Antibody Fv designs against an FtsK gamma domain-containing protein

The target is an FtsK gamma domain-containing protein from a Dehalococcoidia bacterium: MERCEPTALPELVVSFEDTSDADGSISNSNNGDSLFEQAASLAHSQKTLSVSLLQRRLRIGYPRAARLMDELEDEGIVGAGEPGKPRPVL

The starting Fv, with its heavy chain (HC) and light chain (LC) each numbered sequentially: VH: EVQLQQSGAELVRAGSSVKMSCKASGYTLTSDQFNWVKQRPGQGLEWIGYILLRYGYTKYNEKFKGKTTLTVDKSSSTAYMQLRSLTSEDSAVYFCARLFVDKKVLYFDYWGQGTTLTVSS VL: DISMTQGTSSLSARLGDRVTISCRASQDIRNNLNWYQQKPDGTVSLLIYYASNLQSGVPSRFSGSGSGTDYSLTISTLEQEDIATYFCQQYTQLPMTFGGGTKLEIK

Co-folded model of the target and the binder:
């Protein structure tokens, strides 16, 4: 059984300036969920965010990525969306 | 009932720093997101950024990076904003506001009374 | 950044008049628009959320309308207590941005 490597994502990854992490200038002092902080930082570098992008970038399974997406919505970082569709970043 | 109580007016010299506070009380369900907004006389409102009380995560308007630092004290439900290297352009009323979130609906449901900052030469 | 333009910065009207305040966004904001009222004492409160929904406790003489890039706040019958400055605000993308405000006075 072949495992498909996630190669797909248009590497906006690629082109979007990881250095956009001027946000990261803040971070280290927080005792919060560091995975949440990574998810939030990723979201702010995107126009839309998908659960699959969270899975790939954070190297986590679907249940955890879906939970992070819900937390991002609860905090107003992403908007509501329909299952299987990317969420708008707010 | 939710209230946001801001610290009192400040008169400070150019070049110095100031730190103001916004204390939340009477919690109901909303996001933990505390937003800061600047209003200069004769000017509209400018969004500075937010901080999440639970996570300490901050997001700044690029215009205010380098000028501002947002922090929180979870135990007292208090958000702080520090402004550095003050100039006359920093003289303004500063509001804190809490974000309400419900699906695609986002708005500032509670606003503090504002803190007036006057920067003298 | 999405710029928000309110058509007038100041507006005078008589008690009982119908007043409309406009707000235009530089791009489609898909109804992600709120209206706030700032009273003369500086107090700010929400009037309308998501373009057209009236916040609880706000008098029914206030209404919001519009879509895409063009939005309006209407006061059907102007009352003395409506003296204030009115701001539209978008949240489609960061930074959140406000219109320049419309100061409403009664003559």
């Amino acid at each position: 059984m072949e495992r498909c490597e996630p190669t797909a994502l248009p590497e906006l990854v690629v082109s979007f300036e990881d250095t956009s992490d001027a946000d990261g200038s803040i971070s280290n002092s927080n005792n919060g969920d560091s995975l949440f902080e990574q998810a939030a930082s990723l979201a702010h570098s995107q126009k839309t965010l998908s659960v699959s992008l969270l899975q790939r970038r954070l190297r986590i399974g679907y249940p955890r990525a879906a939970r992070l997406m819900d937390e991002l919505e609860d905090e107003g970082i992403v908007g509501a969306g329909e299952p299987g569709k990317p969420r708008p970043v707010l | 009932e939710v209230q946001l109580q801001q610290s009192g007016a400040e008169l400070v010299r150019a070049g110095s720093s100031v730190k103001m506070s916004c204390k939340a009380s009477g919690y109901t369900l909303t996001s933990d997101q505390f937003n800061w907004v600047k209003q200069r006389p004769g000017q509209g409102l400018e969004w500075i950024g937010y901080i999440l009380l639970r996570y300490g995560y901050t997001k700044y308007n690029e215009k205010f990076k380098g000028k501002t630092t947002l922090t929180v004290d979870k135990s007292s439900s208090t958000a702080y904003m520090q402004l550095r290297s003050l100039t006359s352009e920093d003289s303004a009323v500063y509001f804190c506001a809490r974000l309400f979130v419900d699906k695609k609906v986002l708005y500032f449901d509670y606003w503090g009374q504002g803190t007036t900052l006057t920067v003298s030469s | 950044d999405i710029s928000m333009t309110q058509g007038t910065s100041s507006l005078s009207a008589r008690l009982g008049d119908r007043v409309t305040i406009s707000c235009r966004a530089s791009q489609d904001i898909r109804n992600n628009l709120n209206w706030y009222q700032q009273k003369p004492d500086g107090t700010v409160s929400l009037l309308i959320y998501y373009a057209s929904n009236l916040q609880s406790g706000v008098p029914s003489r206030f209404s919001g309308s519009g879509s895409g890039t063009d939005y309006s706040l209407t006061i059907s019958t102007l009352e003395q207590e409506d003296i204030a400055t009115y701001f539209c605000q978008q949240y489609t993308q960061l930074p959140m941005t406000f219109g320049g405000g419309t100061k409403l006075e009664i003559k």

All structures and binding outcomes here come from computation, not from experiment.

The first candidate, HC D32S in CDR-H1, gives a large predicted gain. The original aspartate sits close to target E75, placing like charges together. Serine instead hydrogen bonds to E75 through its side chain and backbone, and in the adjusted pose HC S31 also bonds to that glutamate. The likely benefit is that a repelling carboxylate gives way to a small, neutral donor. This design becomes the template.

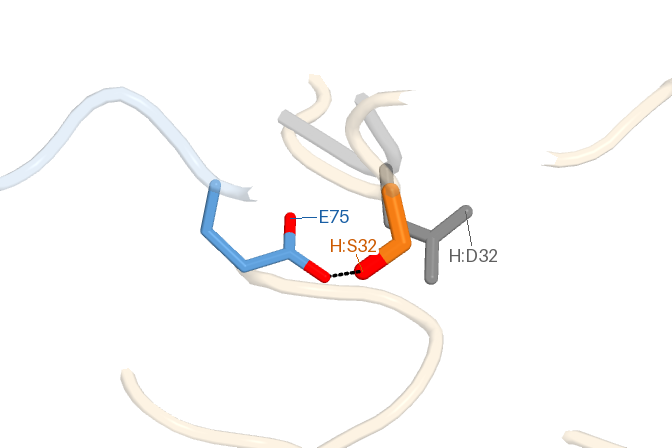
HC D32S beside target E75, with the old side chain in gray, the new one in orange and the target in blue. Here and below, any dashes link polar atoms that lie close in one sampled model; the text follows the consensus of the predictions, so the two can differ.

With HC L52D in CDR-H2, predicted binding is greatly reduced. Leucine rests against target F36 and E75, whereas aspartate finds no stable partner. The Fv moves, picking up contacts with target A80 and L90 but losing the bonds from HC S32 and Q33 to target E75. A negative charge is probably a poor fit between an aromatic ring and another acid. The template keeps its leucine.

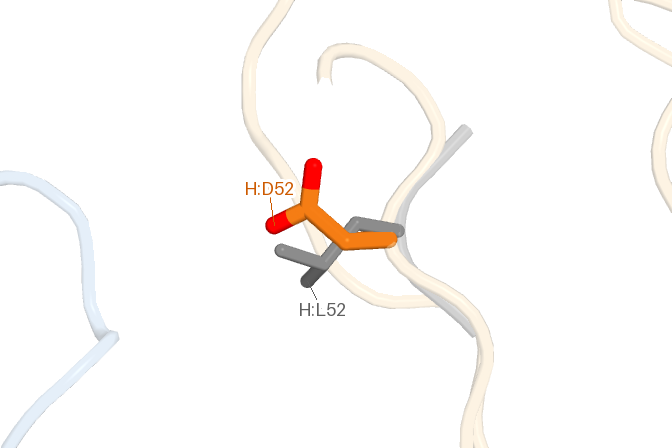
HC L52D, with the previous binder superposed on the new pose and no target residue drawn.

HC S32R, back in CDR-H1, is predicted to be harmful. Although its charge complements target E75, arginine only grazes that residue and gives up the serine's hydrogen bonds. In the altered pose HC Y55 reaches target D33 and bonds to E71, without making up the difference. A well-placed donor seems to matter more here than opposite charge, and serine stays.

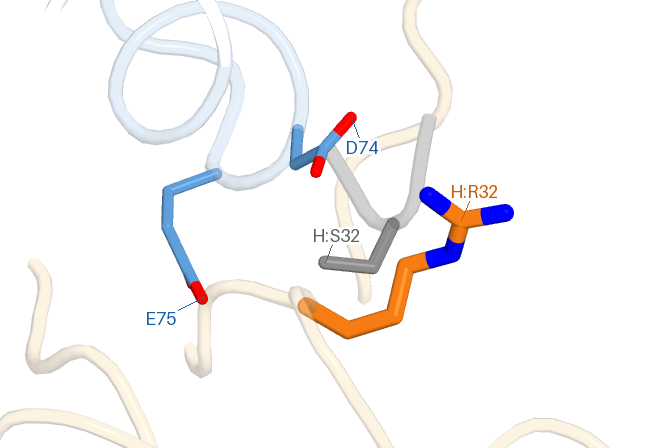
HC S32R with target D74 and E75.

The CDR-H2 swap HC L52A brings a large predicted loss. No reliable pose emerges, so the new contacts are unknown. Alanine adds no charge, which suggests that simply removing the leucine's bulk from target F36 and E75 is costly. The swap is dropped.

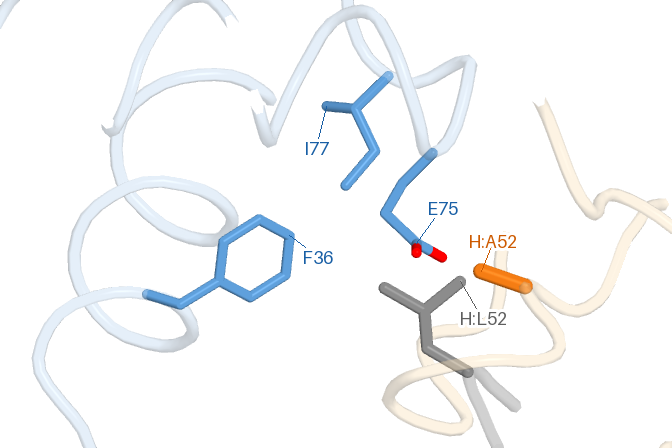
HC L52A with target F36, E75 and I77.

The next candidate, HC S31W in CDR-H1, is predicted to be very harmful. In the template this serine lies against target E75 and hydrogen bonds to it, while with tryptophan the placement of the Fv is uncertain. The bulky indole may both forfeit that bond and crowd the loop where it meets the target helix. The template is unchanged.

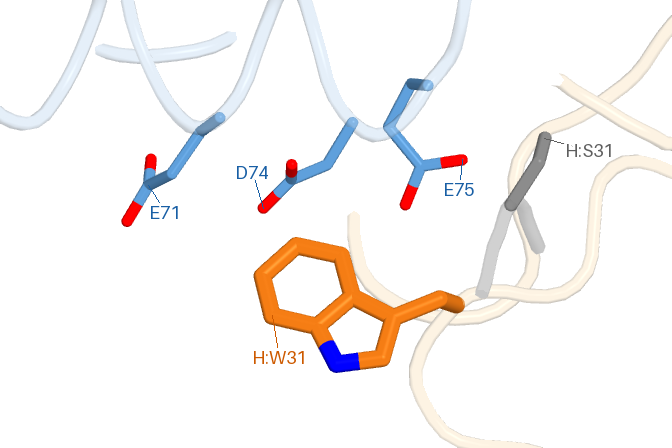
HC S31W superposed on the template's pose, with target E71, D74 and E75.

Swapping HC L52P in CDR-H2 sharply reduces predicted binding. The complex again cannot be modelled with confidence. Proline is nonpolar, but it may lack the reach to cover target F36 and E75 as leucine does, and its ring could distort the loop's backbone. Taken with aspartate and alanine, it points to a need for a sizeable hydrophobic side chain here, and leucine remains.

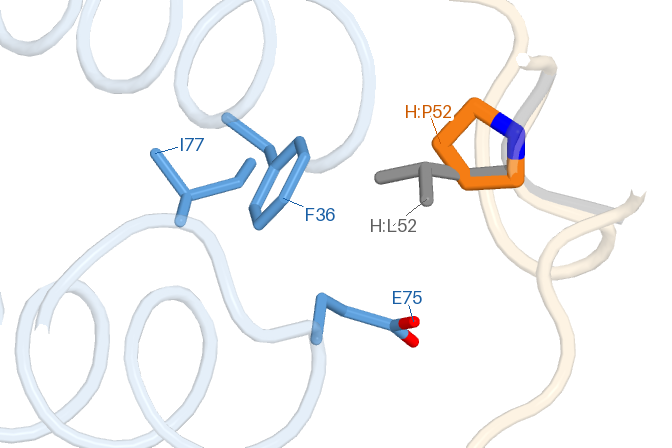
HC L52P superposed on the template's pose, with target F36, E75 and I77.

In CDR-H3, HC L106D produces a large predicted loss. The template's leucine leans on target L90, a pairing of two hydrophobic side chains. The aspartate version yields no trustworthy pose, so the cause can only be inferred: a carboxylate is costly to remove from water and offers little to a leucine. This swap is also set aside.

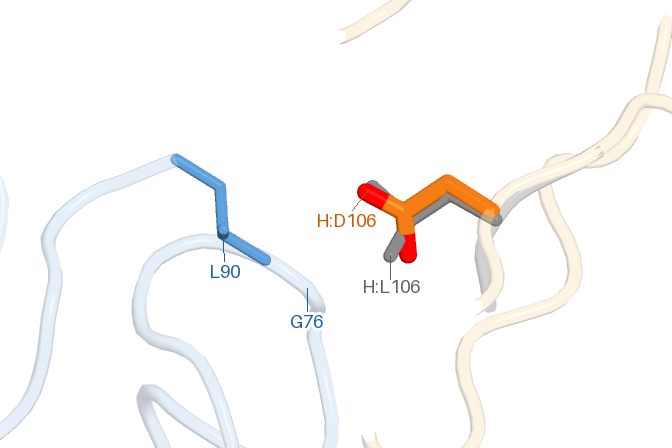
HC L106D superposed on the template's pose, with target G76 and L90.

With LC M96R in CDR-L3, predicted binding is greatly improved. Methionine has no lasting contact with the target, whereas arginine hydrogen bonds to the backbone of target L90, the last residue of the sequence shown. The pose adjusts, and LC L94 comes to rest on target H44. The long side chain, tipped with donors, probably spans the gap to a backbone oxygen and gives the light chain a hold of its own. The template now carries both HC D32S and LC M96R.

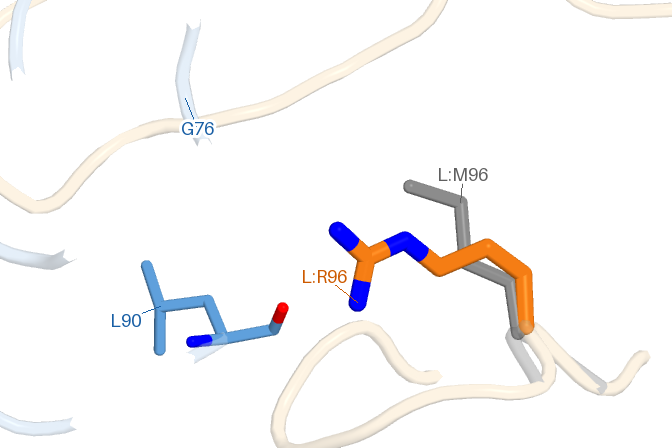
LC M96R with target G76 and L90, the previous binder superposed on the new pose.

Against this template, HC Y50H in CDR-H2 is predicted to be very harmful. Tyrosine hydrogen bonds to target H44, but histidine loses that bond and only brushes target L90. As the Fv shifts, HC S32 also loses both of its bonds to target E75. The shorter ring probably cannot reach H44, and the tyrosine may help keep the rest of the interface aligned. Tyrosine is retained.

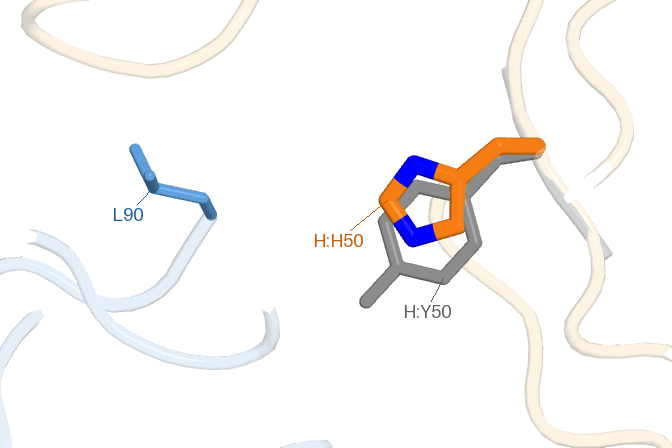
HC Y50H with target L90, the previous binder superposed on the new pose.

HC Y55V, further along CDR-H2, leaves predicted binding about unchanged. Tyrosine lies against target F36 and E75, while valine keeps F36 and trades E75 for D33. In the shifted pose HC Y57 adds a hydrogen bond to the backbone of target S41. A smaller nonpolar side chain appears sufficient here, perhaps because F36 stays covered. With no clear advantage, the swap is not carried forward.

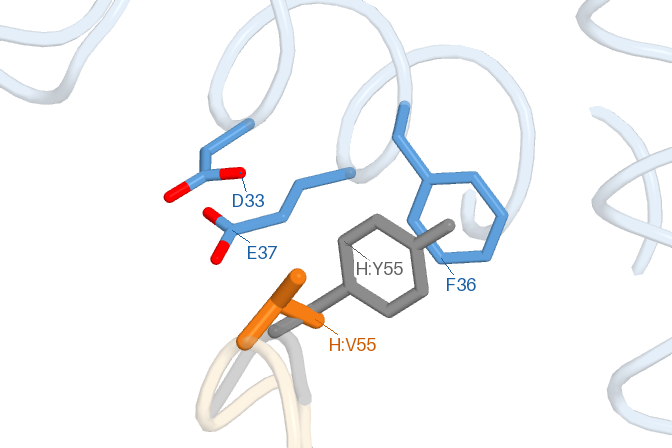
HC Y55V with target D33, F36 and E37, the previous binder superposed on the new pose.

The candidate with HC Y50R shows a large predicted loss. Its pose is too uncertain to say what replaces the tyrosine's bond to target H44. Arginine has length and donors to spare, so the site may depend on a hydroxyl held at a set distance by a rigid ring, which neither arginine nor histidine supplies. The template stands.

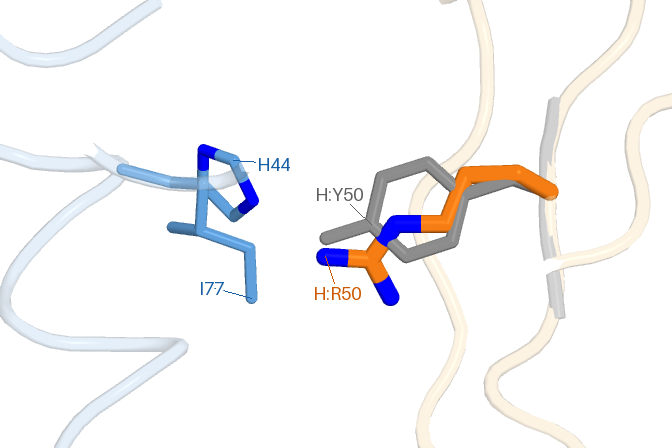
HC Y50R superposed on the template's pose, with target H44 and I77.

For HC Y57Q, also in CDR-H2, predicted binding is much reduced. Tyrosine spans target E37, A40 and H44 along one face of a helix, and glutamine keeps only A40. The Fv moves, and LC L94 loses its contact with target H44 too. A slim, polar amide probably cannot stand in for the broad surface of the ring, and the swap is dropped.

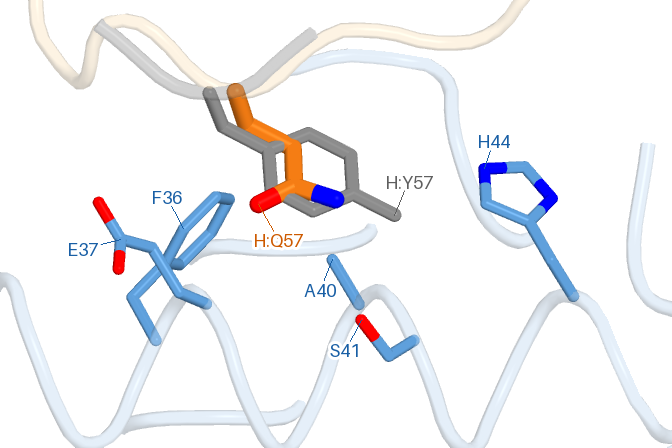
HC Y57Q with target F36, E37, A40, S41 and H44.

At the same position, HC Y57L is predicted to be harmful, though less so than glutamine. Leucine holds on to target E37 and A40 but misses H44, and LC L94 again parts from that histidine. Hydrophobic bulk seems to do part of the job, with the full reach of tyrosine needed to cover the helix as far as H44. Tyrosine stays.

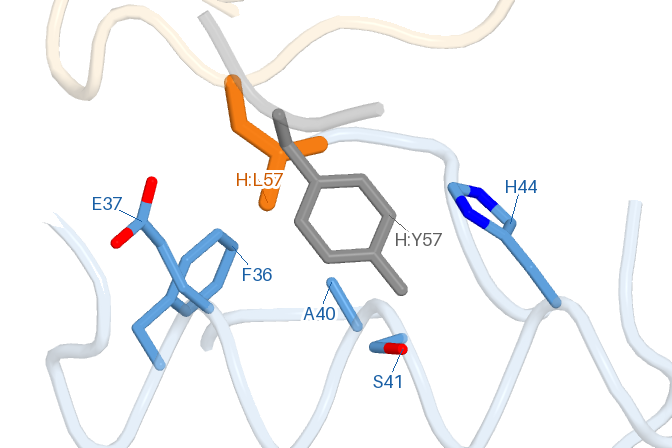
HC Y57L with target F36, E37, A40, S41 and H44.

The CDR-H1 swap HC S32K gives a predicted loss. Lysine bonds to the backbone of target D74 in place of the serine's bonds to E75. In the new pose HC S31 loses its bond to target E75 and HC L106 leaves target G76, while HC Q33 bonds to the G76 backbone and HC V101 meets target L90. As with arginine, a long, positive side chain appears unable to reproduce the close fit of serine against the glutamate. Serine is kept.

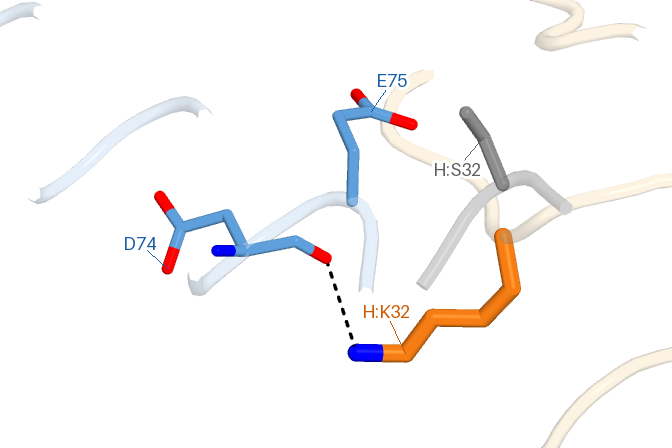
HC S32K with target D74 and E75, the previous binder superposed on the new pose.

HC K104D in CDR-H3 is predicted to be harmless, with no real gain either. Lysine only skims target A80, and after a shift in pose aspartate forms a hydrogen bond to that residue's backbone. The contacts do not explain why the added bond brings no benefit, but tolerance of a charge reversal suggests a position at the rim of the interface. The template keeps its lysine.

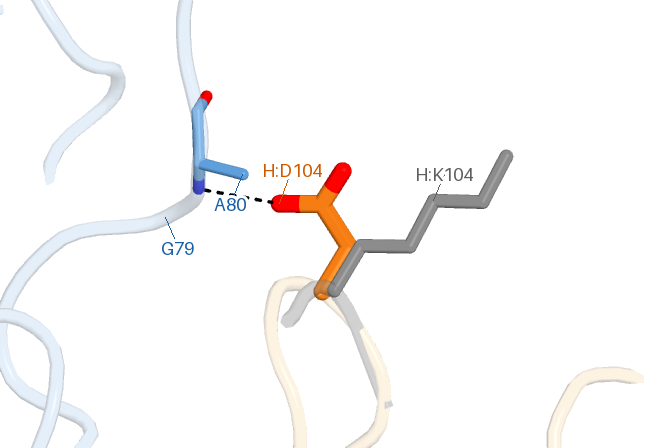
HC K104D with target G79 and A80, the previous binder superposed on the new pose.

The best design overall is the template with HC D32S and LC M96R, which has a confidently modelled interface and a large predicted gain over the starting Fv: VH: EVQLQQSGAELVRAGSSVKMSCKASGYTLTSSQFNWVKQRPGQGLEWIGYILLRYGYTKYNEKFKGKTTLTVDKSSSTAYMQLRSLTSEDSAVYFCARLFVDKKVLYFDYWGQGTTLTVSS VL: DISMTQGTSSLSARLGDRVTISCRASQDIRNNLNWYQQKPDGTVSLLIYYASNLQSGVPSRFSGSGSGTDYSLTISTLEQEDIATYFCQQYTQLPRTFGGGTKLEIK

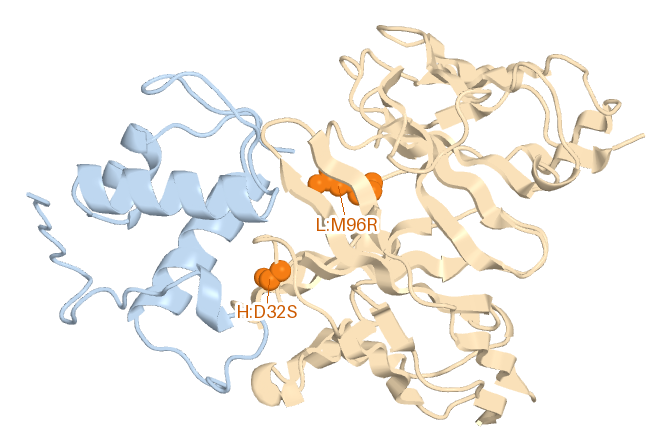
The final complex, with the target in pale blue, the Fv in pale orange and the side chains from HC D32S and LC M96R as orange spheres.

The predictions favor a binder that surrounds target E75 with well-placed donors. Small serines at HC 31 and 32 hydrogen bond to it, HC Q33 bonds to its backbone, and HC R54 adds a salt bridge. Next to these, HC 52 needs a hydrophobic side chain of leucine's size against target F36 and E75. Along the helix bearing target H44, tyrosine is preferred at both HC 50, for its bond to H44, and HC 57, for its coverage of target E37, A40 and H44. Target L90 is best met by leucine at HC 106 together with arginine at LC 96, which reaches its backbone.

The predictions argue against aspartate at HC 32, 52 or 106, long basic side chains at HC 32 and tryptophan at HC 31, and equally against shrinking HC L52 or giving up the tyrosines at HC 50 and 57. HC 55 and 104 look the most open to variation, though each judgment rests on a single swap.